Nanobody design against a Salinicoccus tRNA (Adenine22-N1)-methyltransferase

This site asks a binder to cover a polar, largely acidic surface. Glu68, Asp73, Asp81 and Glu83 lie among basic Arg70 and Lys76, exposed backbone, and nonpolar patches at Ile42 and Leu71. Polar groups that lose their water need replacement partners. No binder here has been made or assayed, so all structures and outcomes are predictions.

Target: MIDERLKYAADHIKGDNLADIGSDHAYLPIYAVREGLIKSAICGEVVPGPYEATVKNISTYGYGDRIEARLGDGLKILTPDDELDTITICGMGGPLIASILRDGFDNVRDFPRLVLQANNYTHPLRKAVSELNYSIVHEKVLKLGKHYYEIIVCDHGESREMLTEKELHFGPVNLERREEAFLMKVRWEYEHQKRIFDNIDGDKNTDKRNEIKSKIKLLEEVLEDED

Starting nanobody (VHH): QVQLVESGGGLVQAGGSLRLSCAASGSISNFYQVGWYRQAPGKQRELVAVINSDGDAYYADSVEGRSTISSDNAKNTVYLQLSSLKPEDTAVYYCNAKRPRTRRIVFSLEYWGQGTQVTVSS

Predicted structure:
């Protein structure tokens, strides 16, 4: 029921108490309890049907005394009295994860670890965690089939003053470690942008052409760094 | 212990409207969610509508567009307005309230009312 990307996210869970947002049948919390990674979890669902399916699944696996489902939007399912060591938000685009964080973080106490698994567009996600005074302590790019998934692990504390635009786009840990899947993703994006650039009429779209040219230059810089 | 008492049920013709009330014996501002479930004969209890402490409301597909949930914290009361009623809305309607976790409690506490019968005639 739980795949490689969610197993990777689970390996970075800290402590005993988890909140999993958009939990989809509670598969991640069930795995984490079963593997002894956590003692208890809160699962968030925003749609009543999936919520009721999650409640049923928790009961079917016999974890009703350790895992609780709540119906609500993002982090708004949490209260200041909830004691959490880790929050996971997985299987969403980066902009949605960013909005969940911005809209509901006032409900969160004691600055739990954030383990975020984005399906795309991670710039706004990295910006949101930075604005919450979280530092990115680990990153991973996973290539599964034709798709690239990013996992971003954040702990509270100002270990860096500000992320640069390059770091927001690519990830500060990804840029340092330069792992194979990360570089494959950067090269794929580079070839894509080159194709767009080659097909743009320069006389009619000067601003767009310059924007793409700037992106291509940034991608080239990442690819040309010696590793 | 908090007690929940439903009222406002009864017999209503199809196409009509009904307002259910759930009065709590204590403050509902301490609950993260209050709302309504229903159980028709021979069926499992199902969610109808809930309202969270932040004011956000969530509705089952079967009643969306024809129901409204609200709360009056001063009166410790939760209301469910149902309109365009159908025979399949016939059920016992239960008030439900959920209290958030505390440092000493692993799970939320859940309270149920005794239920109120709603019967929709064709």
């Amino acid at each position: 029921m739980i795949d490689e990307r969610l197993k990777y996210a689970a390996d970075h869970i800290k402590g005993d108490n988890l909140a999993d947002i958009g939990s989809d049948h509670a598969y991640l919390p069930i795995y984490a309890v079963r593997e002894g990674l956590i003692k208890s979890a809160i699962c968030g669902e925003v749609v009543p049907g999936p919520y009721e399916a999650t409640v049923k699944n928790i009961s079917t696996y016999g974890y009703g005394d350790r895992i609780e489902a709540r119906l609500g939007d993002g982090l708004k399912i949490l209260t200041p009295d909830d004691e959490l060591d880790t929050i996971t938000i997985c299987g969403m685009g980066g902009p949605l994860i960013a909005s969940i964080l911005r809209d509901g973080f006032d409900n969160v106490r004691d600055f739990p670890r954030l383990v975020l698994q984005a399906n795309n567009y991670t710039h706004p996600l990295r910006k949101a965690v930075s604005e919450l005074n979280y530092s990115i302590v680990h990153e991973k790019v996973l290539k599964l089939g034709k798709h690239y998934y990013e996992i971003i692990v954040c702990d509270h504390g100002e270990s860096r003053e500000m992320l640069t635009e390059k770091e927001l786009h690519f990830g500060p840990v990804n840029l340092e470690r330069r792992e194979e899947a990360f570089l494959m993703k950067v090269r794929w994006e580079y070839e894509h942008q080159k194709r767009i650039f080659d097909n743009i009429d320069g006389d009619k779209n000067t601003d767009k052409r310059n924007e793409i040219k700037s992106k291509i230059k940034l991608l080239e810089e990442v690819l040309e760094d010696e590793d | 212990q908090v007690q929940l008492v439903e009222s406002g049920g009864g017999l209503v013709q199809a196409g009509g409207s009904l307002r259910l009330s759930c009065a709590a014996s204590g403050s509902i501002s301490n609950f993260y969610q209050v709302g309504w479930y229903r159980q028709a004969p021979g069926k499992q209890r199902e969610l109808v509508a809930v309202i969270n402490s932040d004011g956000d409301a969530y509705y089952a597909d079967s009643v969306e567009g024809r129901s409204t949930i609200s709360s009056d914290n001063a009166k410790n009361t939760v209301y469910l307005q149902l309109s365009s009623l159908k025979p399949e809305d016939t059920a016992v309607y239960y008030c439900n309230a959920k209290r958030p976790r505390t440092r000493r409690i692993v799970f939320s506490l859940e309270y149920w009312g005794q239920g109120t019968q709603v019967t929709v005639s064709s």

Numbering is sequential along each chain. Each trial edits the baseline, the best binder so far.

1. V106I/F107I improves the modelled interface and becomes the baseline. In the binder's CDR3, Ile106 brushes target Ser40 as valine did, and now also Glu68. Ile107 covers target Asp65 through Glu68, just as phenylalanine did. Branched aliphatic side chains may fit this stretch better, though neither edit can be credited alone.

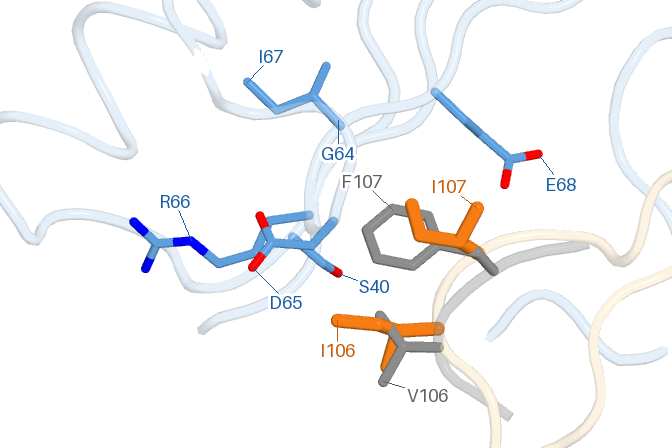
V106I/F107I near target Ser40 and Asp65 through Glu68, with old side chains gray, new ones orange and target residues blue. Throughout, dashed lines are the polar contacts of just the one model drawn; the text counts only contacts that most of the models share.

2. With Y58W/I106K/I107M, the predicted effect is strongly negative. The binder has no reliable placement, so its new contacts are unknown. In CDR2, Tyr58 had rested on target Leu71 and Gly72 and hydrogen-bonded to the Asp73 backbone. Tryptophan may be too bulky there, or the flexible CDR3 replacements may fit poorly.

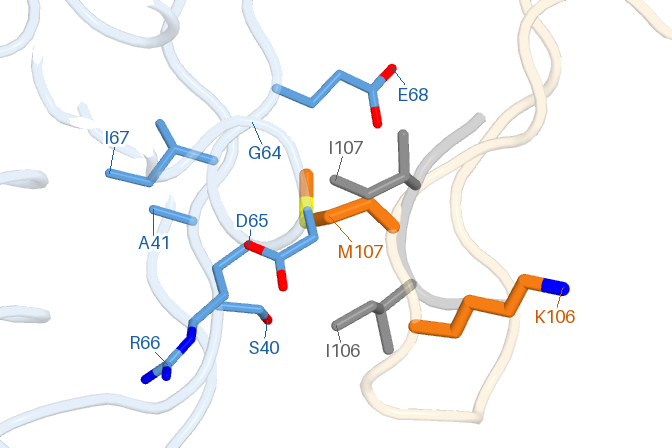
I106K and I107M with target Ser40, Ala41 and Gly64 through Glu68.

3. Y32E/P100V/S108H makes the design much less likely to bind, by the model, and leaves its position uncertain. Previously, Tyr32 in CDR1 lay against target Arg70 and Thr79, Pro100 against Thr79, and Ser108 hydrogen-bonded to Glu68. Possible costs include added negative charge near an acidic surface and the loss of serine's small hydroxyl side chain.

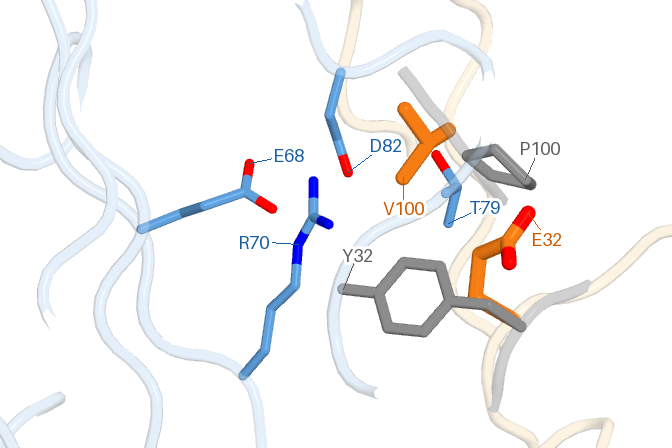
Y32E and P100V overlaid on the earlier pose, with target Glu68, Arg70, Thr79 and Asp82.

4. Under Y59L/I106T, the modelled interface deteriorates. Binder position 59 only grazes target Pro48 with either side chain. Thr106 gains a hydrogen bond to target Ser40 and packing on Ile42, where isoleucine made only light contacts. These gains do not explain the result, and the baseline stays.

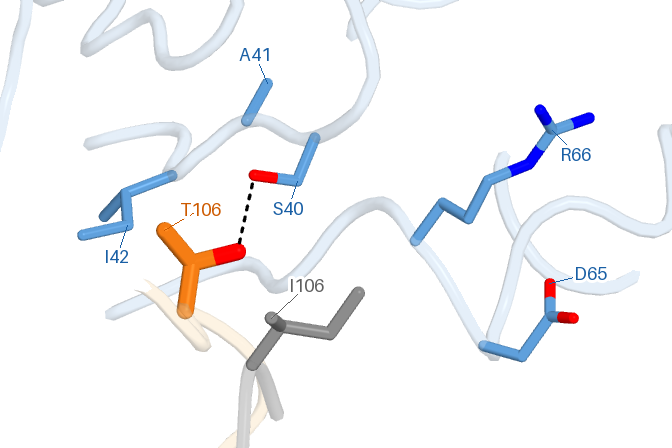
I106T beside target Ser40, Ala41 and Ile42.

5. The predicted effect of Y58K/I106E is heavily negative. No dependable pose emerges. Lysine removes the ring that covered target Leu71, while glutamate puts a carboxylate where Ile106 skirted target Glu68, plausibly causing repulsion.

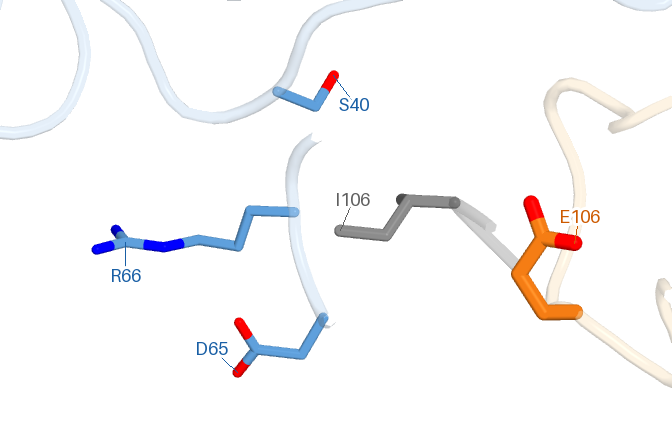
I106E overlaid on the earlier pose, with target Ser40, Asp65 and Arg66.

6. R101Q/I107L causes the modelled interface to deteriorate sharply. Binder Arg101 was only just reaching target Asp81, and glutamine finds no lasting partner. Leu107 retains isoleucine's contacts with target Asp65 through Glu68. So little changes that the size of the loss is unexplained, although lost positive charge or altered branching could contribute.

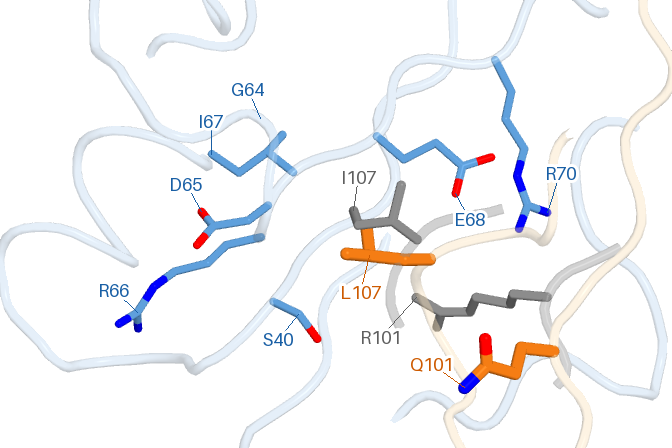
R101Q and I107L with target Ser40, Asp65 through Glu68, and Arg70.

7. Y32L/A57T/Y58K is far less likely to bind, by the model. The binder cannot be placed with confidence. Its Ala57 had no consistent target contact, whereas Tyr32 covered target Arg70 and Tyr58 covered Leu71. Y58K recurs from trial 5, which casts suspicion on lysine without isolating it.

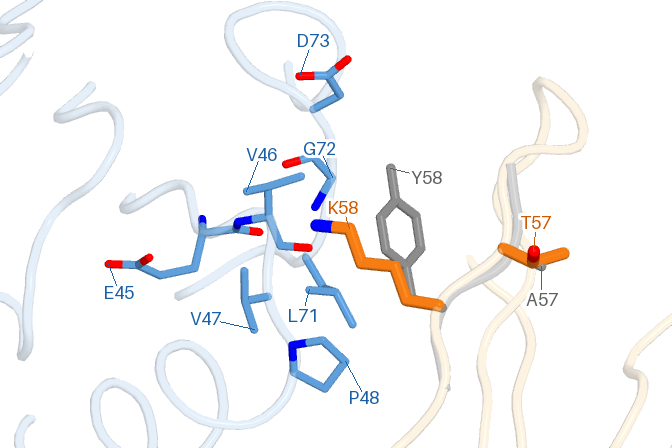
A57T and Y58K overlaid on the earlier pose, with target Pro48, Leu71, Gly72 and Asp73.

8. For Y32I/Y58K/I106P, the predicted effect is strongly negative, again without a trustworthy pose. The same tyrosines lose their rings, and lysine again replaces a residue that sat on a nonpolar patch. Proline also removes the backbone NH at binder position 106 and may distort CDR3.

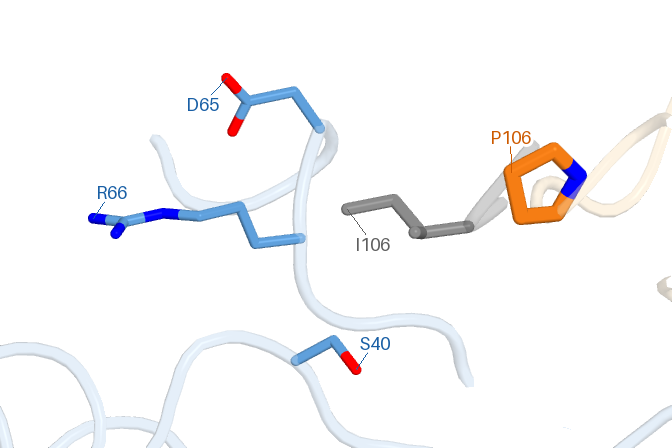
I106P overlaid on the earlier pose, with target Ser40, Asp65 and Arg66.

9. Y32V/R104G improves the modelled interface, and both edits are carried forward. Val32 keeps tyrosine's packing on target Arg70 and Thr79, so that contact needs no ring. Position 104 has no stable partner before or after, though glycine may let CDR3 bend more easily. The pose shifts: binder Lys98 gains packing on target Glu68 and a hydrogen bond to the Ala69 backbone, and Pro100 meets Asp82. Meanwhile Ile107 leaves target Arg66 and Ile67, and Ser108 loses its backbone bond to Glu68.

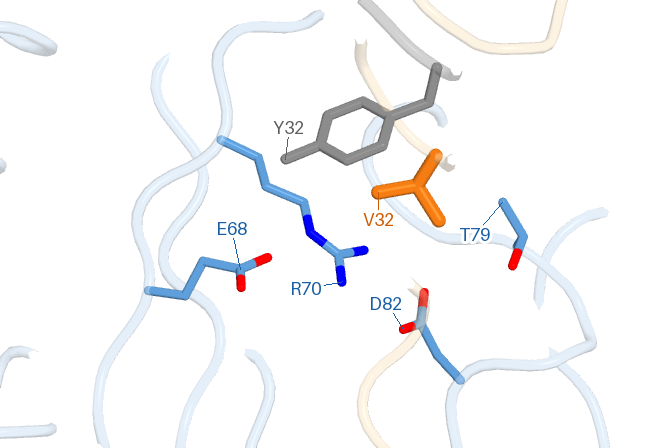
Y32V with target Glu68, Arg70, Thr79 and Asp82.

10. D56Q/Y58M/P100R is more likely to bind, by the model, and becomes the baseline. Where Asp56 only brushed target Lys76, Gln56 packs on Asp73 and Lys76 and hydrogen-bonds to the Asp73 backbone. Met58 gives up tyrosine's bond to that backbone but still covers Leu71 and Gly72. Arg100 forms a salt bridge with target Asp81, where proline offered only packing on Asp81 and Asp82. The binder shifts, its Asp54 bonding to target Asn107 and its Gln33 to Tyr51, which loses binder Tyr37 and Lys98 as partners. Better charge matching probably helps, but no edit is isolated.

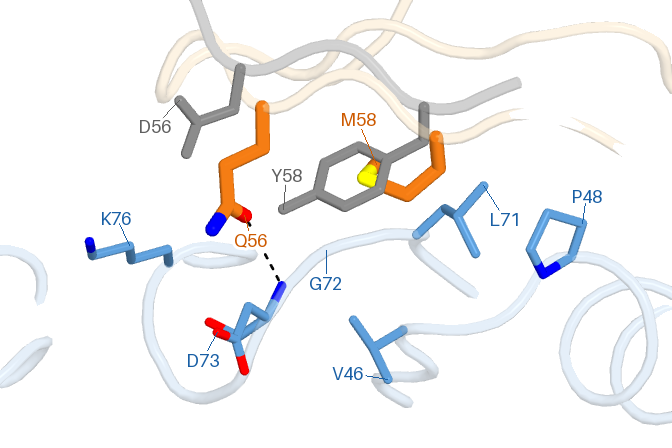
D56Q and Y58M with target Leu71, Gly72, Asp73 and Lys76.

11. With S53I/Q56N/Y59L, the modelled interface deteriorates greatly. Ile53 rests on target Thr79, which serine hardly reached, and position 59 remains marginal at Pro48. Asn56, a methylene shorter than glutamine, loses target Asp73 and only skims Lys76, suggesting that reach matters. Binder Asn52 also loses its bond to the target Leu71 backbone.

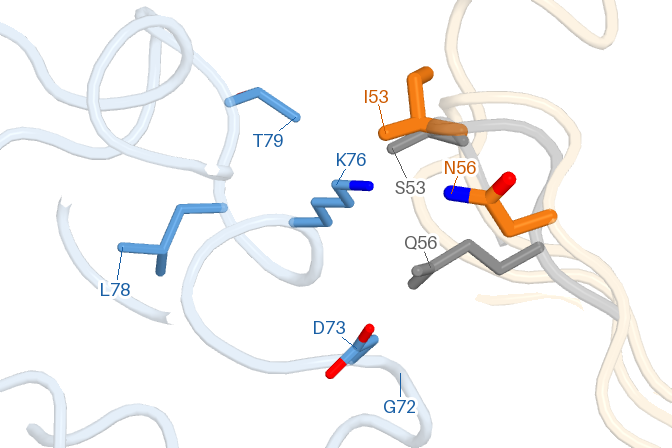
S53I and Q56N with target Asp73, Lys76 and Thr79.

12. R100P/G104R/I106P has a large negative predicted effect. Pro100 packs on target Asp81 and Asp82 without the salt bridge, and Arg104 finds no regular partner where glycine grazed Glu83. In this baseline, Ile106 sits against target Asn17, Ser40, Ala41 and Ile42, with a backbone hydrogen bond to Arg70. Proline keeps only glancing contacts, perhaps because it reshapes the loop. Framework Leu47 also loses its backbone bond to target Glu52.

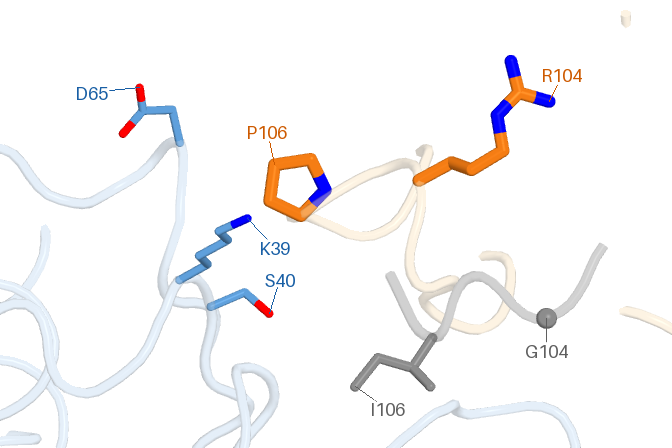
G104R and I106P near target Lys39, Ser40 and Asp65, with the old binder overlaid on the new pose.

13. By the model, K98T/I107W is much less likely to bind. Thr98 packs on target Glu68, which lysine touched only lightly. Ile107 had lain against target Ser40 and Asp65 through Glu68, whereas tryptophan scarcely reaches Asp65 and is perhaps too large to settle there. The pose shifts, taking binder Leu47 off target Pro48 and Glu52.

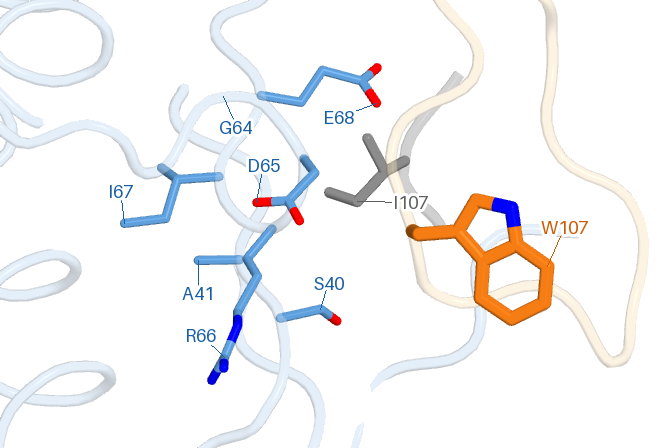
I107W with target Ser40 and Gly64 through Glu68.

14. The modelled interface deteriorates severely with Y59W/I107K. No pose is convincing. Tryptophan enlarges a binder residue that was peripheral to target Pro48. Lysine might seem suited to target Asp65 and Glu68, but it replaces a well-packed isoleucine and could also meet Arg66.

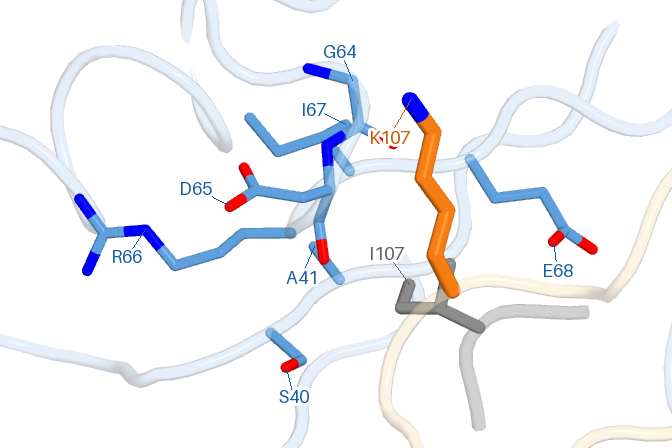
I107K overlaid on the earlier pose, with target Ser40 and Gly64 through Glu68.

15. Q56D/M58K/I106P has a strongly negative predicted effect. The binder lands elsewhere. Asp56 grazes target Met162 instead of engaging Asp73 and Lys76. Lys58 leaves Leu71 and Gly72 for Met162 and the like-charged Arg160, and Pro106 holds no lasting contact. Weakening CDR2 and CDR3 together probably releases the original site.

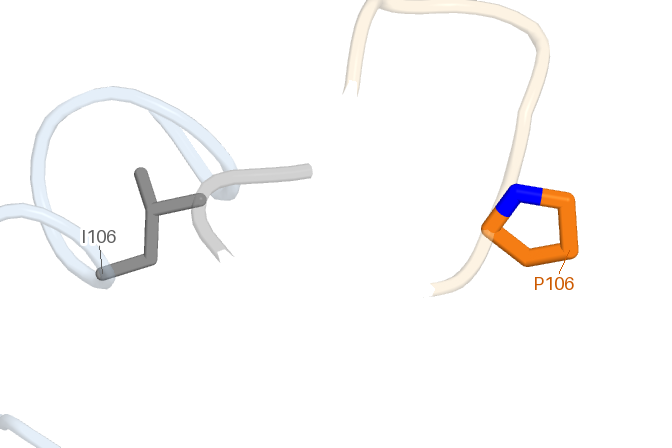
I106P with the old binder overlaid on the new pose and no target residue close enough to draw.

The best design comes from trial 10 and carries Y32V/D56Q/Y58M/P100R/R104G/V106I/F107I. Its interface is confidently modelled, and it is predicted to be far more likely to bind than the start.

Final nanobody: QVQLVESGGGLVQAGGSLRLSCAASGSISNFVQVGWYRQAPGKQRELVAVINSDGQAMYADSVEGRSTISSDNAKNTVYLQLSSLKPEDTAVYYCNAKRRRTRGIIISLEYWGQGTQVTVSS

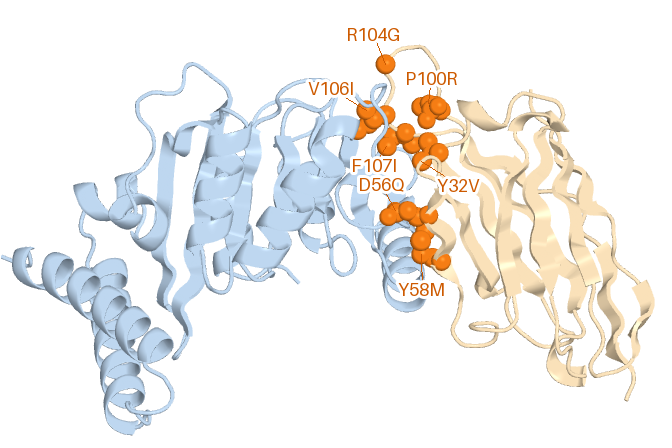
The final complex, with the target pale blue, the binder pale orange and side chains that differ from the start as orange spheres.

For this target, the predictions favor isoleucine at binder positions 106 and 107, covering target Ser40 through Ile42 and Asp65 through Glu68. They favor compact valine at 32 against Arg70, methionine at 58 over Leu71, and framework Leu47 against Pro48, Tyr51 and Glu52. The preferred polar contacts are a long neutral amide at 56 for the Asp73 backbone, arginine at 100 for Asp81, and serine at 108 for Glu68. Binder Gln33 and Asn52 bond to the target Leu71 backbone, and glycine suits the largely unengaged position 104.

The predictions disfavor designs with charged residues at 58, 106 or 107, tryptophan at 58 or 107, proline at 106, or a shortened side chain at 56. Every trial combines edits, so these preferences for individual positions remain inferences.